# Recognizing a nitrite reductase small subunit with an antibody Fv

A surface that mixes small hydrophobic side chains with charged ones poses a double problem: a binder must cover the nonpolar groups while compensating any charge it removes from water. The small subunit of assimilatory nitrite reductase [NAD(P)H] from Planctomycetota presents such a site, with valines, glutamates and arginines close together on strands and adjoining loops.

Target sequence: MSEFETVGKVSDFEENVGQAHPVNGRMVAVFMRNGEFSAIDDLCPHMGASLAEGHVEEDTVTCPWHAWRFCIKDGTWEDNPRVKVDSFEVRVVGEDVQVRVND

Starting antibody Fv: VH: QVQLVQSGAEVKKPGASVKVSCKASGYIFTVFDIHWVRQAPGQGLEWMGTINTRRGTANYAQKFQGRVSMTRDTSTSTVYMELSSLRYEDTAVYYCARGLTETDSSTGEPIALGADYWGQGTLVTVSS VL: QSVLTQPASVSGSPGQSITISCTGTSSDVGLYNYVSWYQQHPGKAPKLMIYEVSKRPSGVSSRFSGSKSGNTASLTISGLQAEDEADYYCFSYVSPSSNVFGGGTKLTVL

Predicted starting complex, target first:
């Protein structure tokens, strides 16, 4: 099981604003809403746009290039659950936001 | 500058209830769970339960099920612990503590990693 | 009625190293890596020294280290100093509704 890696401090994150971070060889989009952190694969499966750059509303992020919508908690595409990006474990320890990407 | 400031000491009679408050400041309140831990005079630490400040849901130690209630008010960044049907052995210092938690990936349940900041403690004395 | 087993007391001289043990079961300390350690001076709230067996929070001296073997976690304090004289508690996750402290160890610095 891979280790948790720090991606930033709690204070570095804004409500509904995603951030992309490299973790264990993957680019991870990290979001914060109402004190809850979520992490999904940053790579939109359609054309490879950064999901961290997408618009967040409720618990979904809209891909900036072609408006596909994904749940920020589990990575599922809203219109077709067979299209999904990976989701990752997130925790907060002290002031640090940490993500774990397993091999 | 993380602080947890608790309400003042209380003296109660057996059978009464007590409600202790814990006001958090210096961090985003809904990011962290809050534990309640008590310590009877001359004794060790005893975990009572944990409240999820975002959802308002709590997990209680079996010993206190039915007598303890943990709540929070996000608008004031305050948690509360109420203990009812007080007995002499409930005399203790009651602490709130900011929880380090992880979510169990298989069950979705909280995993307590520890507590990094503690309130000053509230002495509750149960005497007749 | 779960209580993790710690020695009631340990002692050491300034500059020495000491180790405090915390023995649980295969269902808690032996199963998970969710062990933490707390220092408590008289009249004060506990302070987190170690979490997740061996990790130090920011601001805790590297003289404090943690480890685990089987069902026993250990806190080691090197370069013992007078201010290390305190009570020490281990804590382990068991389940969402069941978490347990050790009975506590009084460290005396001679």
């Amino acid at each position: 099981m891979s280790e948790f890696e720090t991606v930033g401090k709690v204070s570095d994150f804004e409500e509904n604003v995603g951030q992309a971070h490299p973790v264990n060889g993957r680019m991870v989009a990290v979001f914060m809403r109402n004190g809850e952190f979520s992490a999904i694969d940053d790579l939109c499966p359609h054309m490879g746009a950064s999901l961290a750059e997408g618009h967040v509303e409720e618990d979904t992020v809209t891909c900036p290039w072609h408006a596909w919508r994904f749940c920020i908690k589990d990575g599922t595409w809203e219109d077709n659950p067979r299209v999904k990006v990976d989701s990752f474990e997130v925790r907060v320890v002290g002031e640090d936001v940490q993500v774990r990407v397993n091999d | 500058q993380v602080q947890l400031v608790q309400s003042g000491a209380e003296v109660k009679k057996p059978g009464a209830s007590v409600k202790v408050s814990c006001k958090a400041s210096g961090y985003i309140f809904t990011v962290f769970d809050i534990h309640w831990v008590r310590q009877a005079p001359g004794q060790g630490l005893e975990w009572m339960g944990t409240i999820n400040t975002r959802r308002g849901t709590a997990n209680y130690a079996q010993k206190f099920q039915g007598r303890v209630s943990m709540t929070r008010d996000t608008s004031t960044s305050t948690v509360y612990m109420e203990l009812s049907s007080l007995r002499y052995e409930d005399t203790a210092v009651y602490y709130c503590a900011r929880g380090l938690t992880e979510t169990d990936s298989s069950t979705g349940e909280p995993i307590a990693l520890g507590a990094d900041y503690w309130g000053q403690g509230t002495l509750v004395t149960v005497s007749s | 009625q779960s209580v993790l087993t710690q020695p009631a007391s340990v002692s050491g001289s300034p500059g020495q190293s000491i180790t405090i043990s915390c023995t649980g079961t295969s269902s808690d300390v032996g199963l998970y890596n969710y062990v933490s350690w707390y220092q408590q001076h008289p009249g004060k709230a506990p302070k987190l020294m170690i979490y997740e067996v061996s990790k130090r929070p920011s601001g805790v001296s590297s003289r404090f280290s943690g480890s685990k073997s089987g069902n026993t976690a250990s806190l080691t304090i090197s370069g013992l100093q007078a201010e290390d004289e305190a009570d020490y508690y281990c804590f382990s996750y068991v389940s969402p509704s069941s978490n347990v402290f050790g009975g506590g160890t009084k460290l005396t610095v001679l």

Residues are numbered sequentially along each chain, not by an antibody scheme. All structures here are predicted, and the binding outcomes are computed from them rather than measured. Each mutant is compared with the parent sequence, meaning the best design so far.

## Heavy Thr101→His

Predicted binding after heavy Thr101→His is far worse than that of the parent sequence. This CDR-H3 threonine only grazes target Arg91 and Val92, and the mutant cannot be placed reliably, so the contacts leave the loss unexplained.

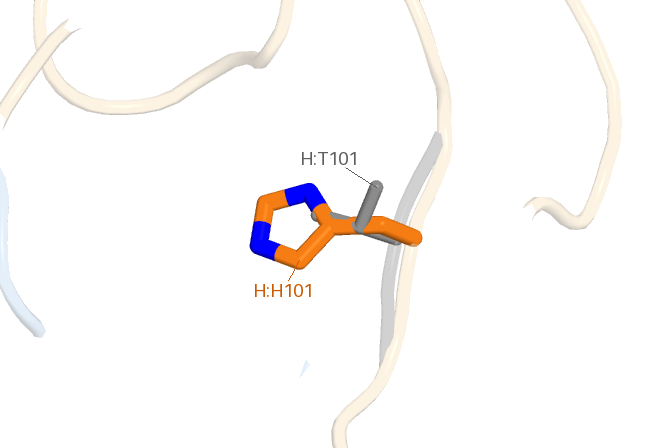
Heavy Thr101→His, with the old side chain gray and the new one orange; target residues, blue in close-ups, are too distant to be drawn here. Each close-up shows one of several predicted models, with close polar atoms joined by dashes; a bond that most other predictions lack is treated as absent in the text.

## Heavy Leu113→Trp

The heavy Leu113→Trp mutant's modelled grip is looser than before. The CDR-H3 leucine rests against target Arg91, whereas tryptophan yields no dependable binding geometry. The indole may be too large for the space.

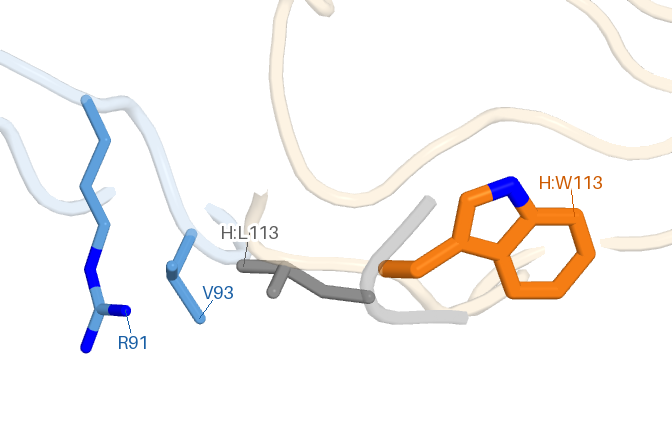
Heavy Leu113→Trp, laid onto the parent's pose beside target Arg91 and Val93.

## Heavy Phe32→Thr

Introducing heavy Phe32→Thr greatly lowers predicted affinity. In CDR-H1, the phenyl ring covers target Val92 and Gly94. The mutant's placement is uncertain, but a small, polar threonine probably cannot provide the same cover.

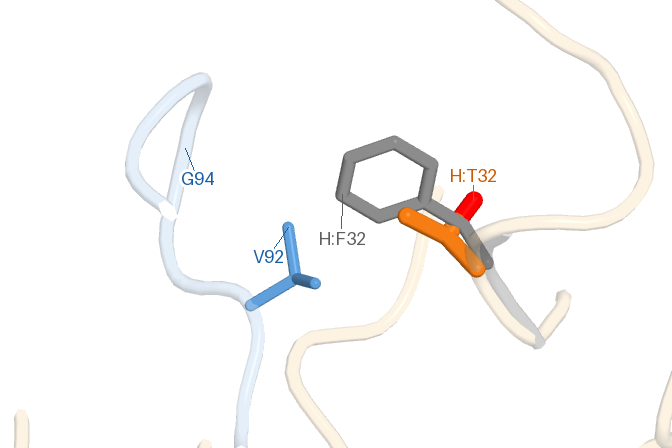
Heavy Phe32→Thr, overlaid on the parent's pose with target Val92 and Gly94.

## Heavy Leu113→Pro

Computed binding after heavy Leu113→Pro is far worse than the parent's, and no convincing complex emerges. Proline probably lacks leucine's reach toward target Arg91, and its ring may also distort the loop backbone.

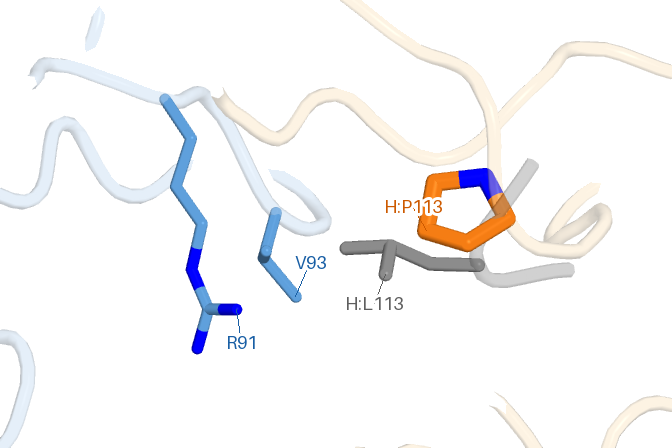
Heavy Leu113→Pro, superimposed on the parent's pose near target Arg91 and Val93.

## Heavy Thr101→Gln

The heavy Thr101→Gln mutant's predicted grip is tighter than before. A glancing contact becomes a hydrogen bond between this residue's backbone and that of target Val92. Elsewhere, heavy Glu102 loses its packing against target Phe4, and heavy Ser105 its hydrogen bond to target Glu89.

Because the new bond uses main-chain atoms, the side chain probably acts indirectly. Flexible glutamine may let the loop approach the strand in a way that branched threonine and ring-bearing histidine do not. This mutant replaces the starting design as the parent sequence.

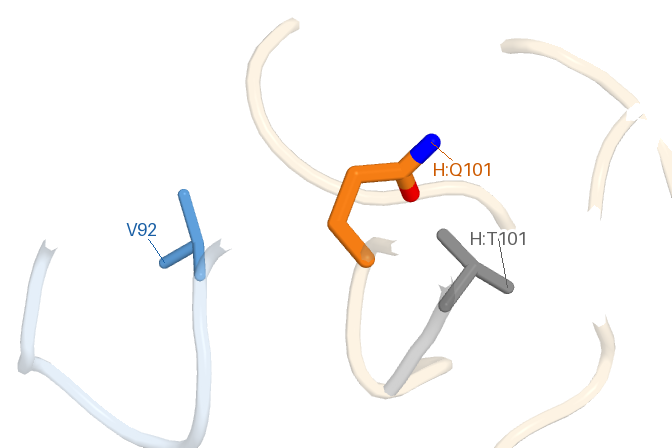
Heavy Thr101→Gln beside target Val92.

## Light Glu52→Phe

Introducing light Glu52→Phe sharply lowers expected affinity. The CDR-L2 glutamate forms a salt bridge with target Arg91, which a phenyl ring cannot do. The mutant has no reliable pose, plausibly because the arginine loses a countercharge.

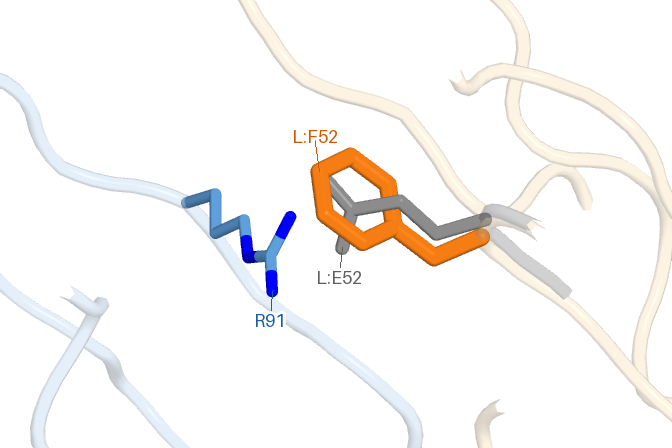
Light Glu52→Phe, laid onto the parent's pose beside target Arg91.

## Heavy Asp116→Tyr

Modelled binding after heavy Asp116→Tyr is far worse than the parent's. The CDR-H3 aspartate merely brushes target Gly94, a contact too slight to explain why the tyrosine mutant cannot be positioned with confidence.

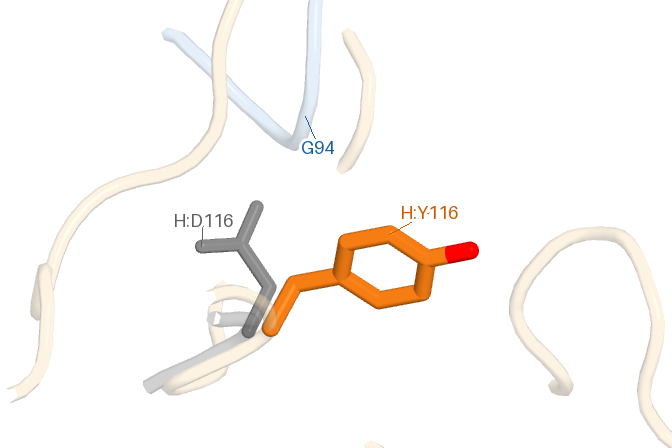
Heavy Asp116→Tyr, overlaid on the parent's pose near target Gly94.

## Heavy Arg98→Tyr

The heavy Arg98→Tyr mutant's computed grip is much looser, and its placement is uncertain. In the parent, this CDR-H3 arginine only skims target Gly94, although in the starting design it forms a salt bridge with target Glu95. Losing a positive charge near that acidic loop may be the cost.

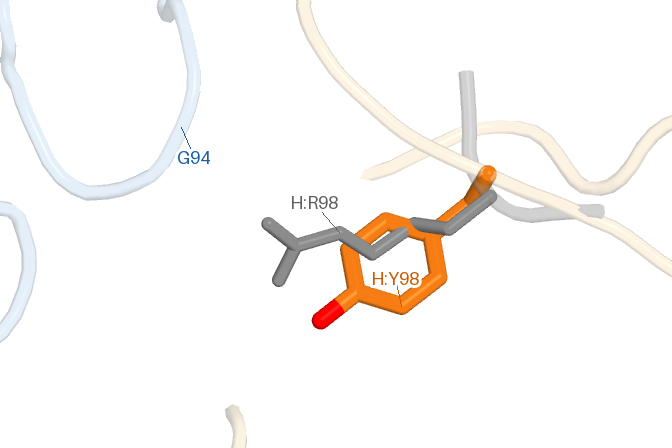
Heavy Arg98→Tyr, superimposed on the parent's pose near target Gly94.

## Light Tyr51→Asp

Introducing light Tyr51→Asp greatly lowers predicted affinity. This framework tyrosine lies against target Val93, while the mutant gives no trustworthy complex. A short carboxylate, costly to desolvate, is probably a poor partner for valine.

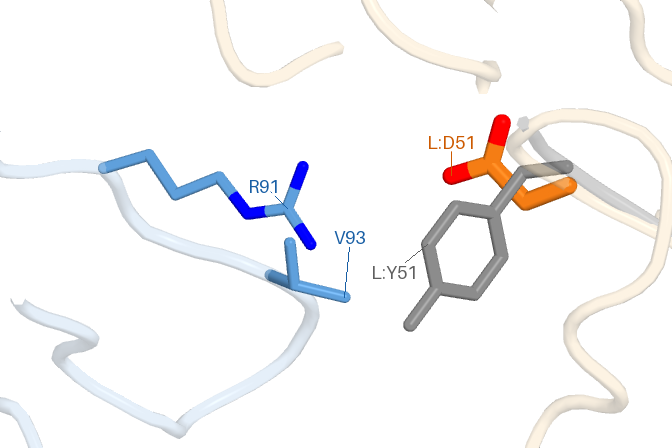
Light Tyr51→Asp, laid onto the parent's pose with target Arg91 and Val93.

## Heavy Asp116→Pro

Expected binding after heavy Asp116→Pro is far worse than the parent's, again without a dependable pose. Since two very different replacements fail despite the aspartate's marginal contact with target Gly94, it may serve to shape the base of CDR-H3.

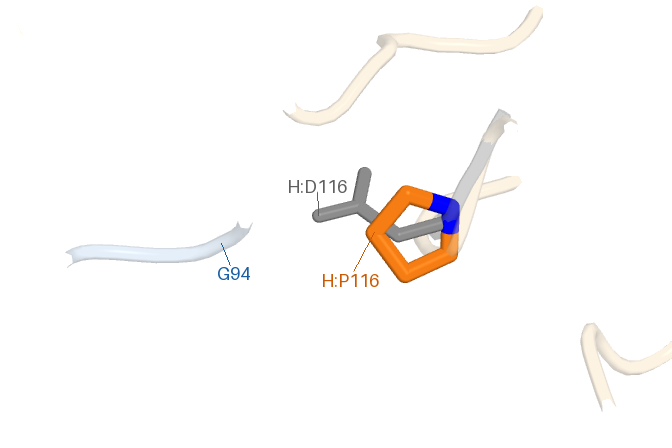
Heavy Asp116→Pro, overlaid on the parent's pose near target Gly94.

## Heavy Glu102→Tyr

The heavy Glu102→Tyr mutant's modelled grip is tighter than before. The CDR-H3 glutamate packs against target Arg91 and forms a salt bridge with it, but also sits near the like charge of target Glu89. Tyrosine packs against target Phe4, Glu89 and Arg91 and hydrogen-bonds to target Glu89 and Arg100. Heavy Ser105 also regains its hydrogen bond to target Glu89.

Relief of repulsion and broader packing appear to outweigh the lost ion pair. This mutant becomes the parent sequence.

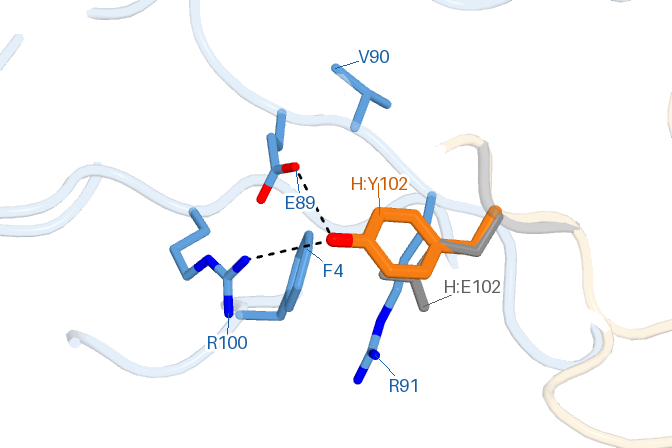
Heavy Glu102→Tyr among target Phe4, Glu89, Val90, Arg91 and Arg100.

## Heavy Ile28→Arg

Introducing heavy Ile28→Arg lowers computed affinity. Both side chains at this CDR-H1 position pack against target Val10, and arginine adds a hydrogen bond to the backbone of target Phe13. These contacts do not account for the decline, though desolvating a charge beside valine may contribute. Isoleucine stays.

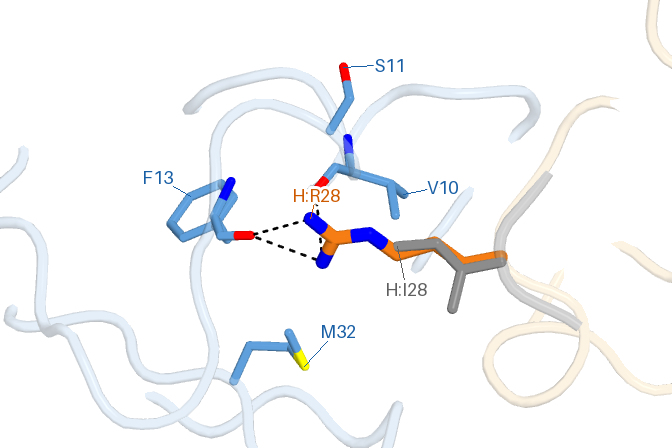
Heavy Ile28→Arg with target Val10, Ser11, Phe13 and Met32.

## Heavy Arg54→Lys

Predicted binding after heavy Arg54→Lys is far worse than the parent's. The CDR-H2 arginine lies against target Asn34 and Glu36, forming a salt bridge with the latter. Lysine keeps the charge yet gives no reliable complex, suggesting that the reach or flat shape of the guanidinium group matters.

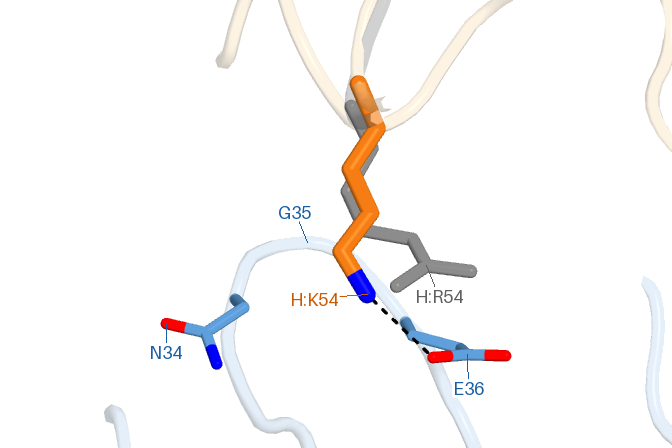
Heavy Arg54→Lys with target Asn34, Gly35 and Glu36.

## Heavy Ser105→Asn

The heavy Ser105→Asn mutant's expected grip is much looser. This CDR-H3 serine hydrogen-bonds to target Glu89 through both backbone and side chain. Asparagine still touches the glutamate but makes neither bond, and heavy Tyr102 loses its packing there too. The larger amide probably upsets a closely fitted arrangement.

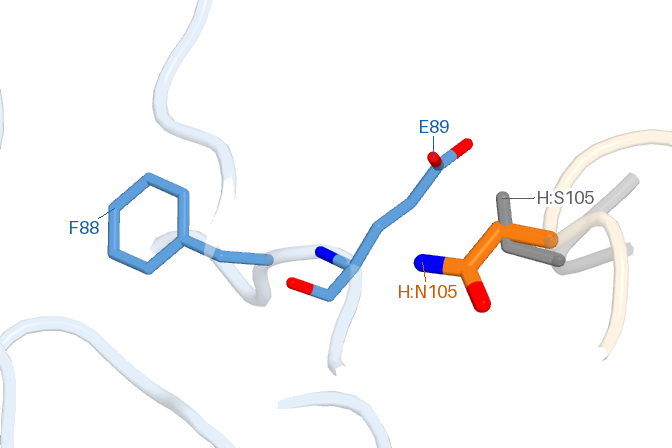
Heavy Ser105→Asn beside target Phe88 and Glu89.

## Heavy Leu113→Val

Introducing heavy Leu113→Val sharply lowers modelled affinity and leaves the pose in doubt. Valine is hydrophobic too, but may fall short of target Arg91. Together with the tryptophan and proline mutants, this suggests a need for leucine's particular length and shape.

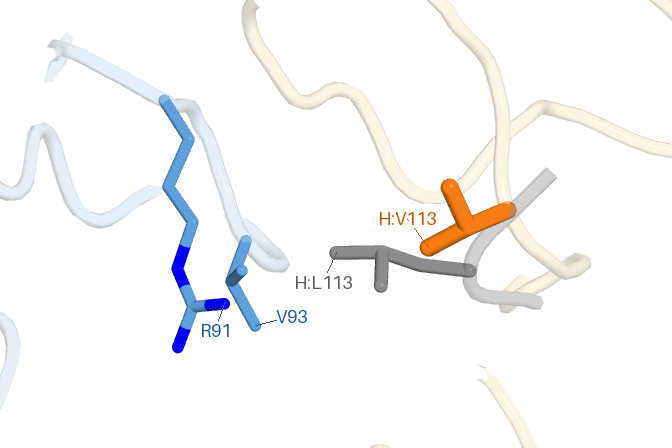
Heavy Leu113→Val, superimposed on the parent's pose near target Arg91 and Val93.

## Heavy Leu100→Trp

Computed binding after heavy Leu100→Trp is better than that of the parent sequence. The CDR-H3 leucine packs only against target Val93, whereas tryptophan spans target Val92, Val93 and Gly94. Heavy Asp116 now lies near the like charge of target Glu95, and heavy Tyr102 no longer packs against target Glu89, but the wider cover apparently repays both costs. The substitution is kept.

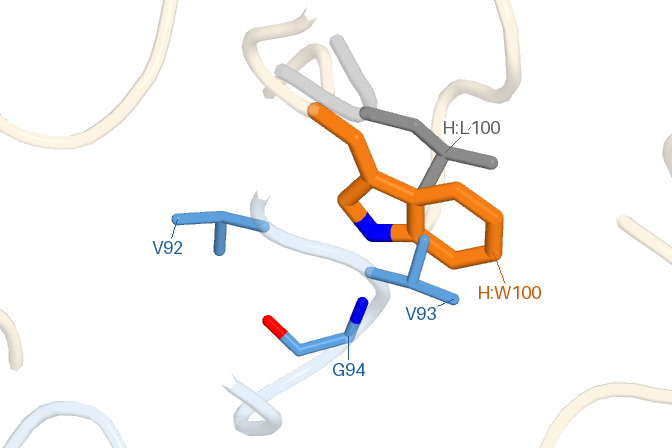
Heavy Leu100→Trp with target Val92, Val93 and Gly94.

## The resulting Fv

The best design combines heavy Leu100→Trp, Thr101→Gln and Glu102→Tyr, adjacent substitutions in CDR-H3. It is predicted to bind far better than the starting Fv, and its interface is modelled with confidence.

Final sequence: VH: QVQLVQSGAEVKKPGASVKVSCKASGYIFTVFDIHWVRQAPGQGLEWMGTINTRRGTANYAQKFQGRVSMTRDTSTSTVYMELSSLRYEDTAVYYCARGWQYTDSSTGEPIALGADYWGQGTLVTVSS VL: QSVLTQPASVSGSPGQSITISCTGTSSDVGLYNYVSWYQQHPGKAPKLMIYEVSKRPSGVSSRFSGSKSGNTASLTISGLQAEDEADYYCFSYVSPSSNVFGGGTKLTVL

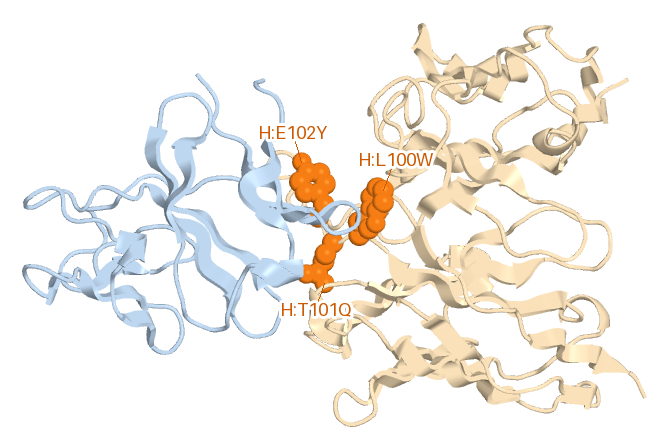
The whole final complex, with the target pale blue, the binder pale orange and the substituted side chains as orange spheres.

## What this target asks of a binder

The predictions favor broad, uncharged cover over target Val92, Val93 and Gly94, supplied by aromatic rings at heavy 32, heavy 100 and light 51. Heavy Val31 extends this cover to target Val10 and Phe37. Glutamine at heavy 101 is favored, apparently because it permits backbone pairing with target Val92.

Around this center, the models prefer specific polar partners. Target Glu89 takes hydrogen bonds from a neutral tyrosine at heavy 102 and a small serine at heavy 105. Target Arg91 is met by glutamate at light 52 and leucine at heavy 113, while arginines at heavy 54 and 98 pair with target Glu36 and Glu95, respectively.

The predictions disfavor trading the central aromatic rings for small polar groups, placing charges against the target's valines, and keeping an acid at heavy 102. They also argue against assuming that a modest change is safe: lysine at heavy 54 and valine at heavy 113 both carry large predicted losses, as do both tested replacements of heavy Asp116, a residue that scarcely meets the target.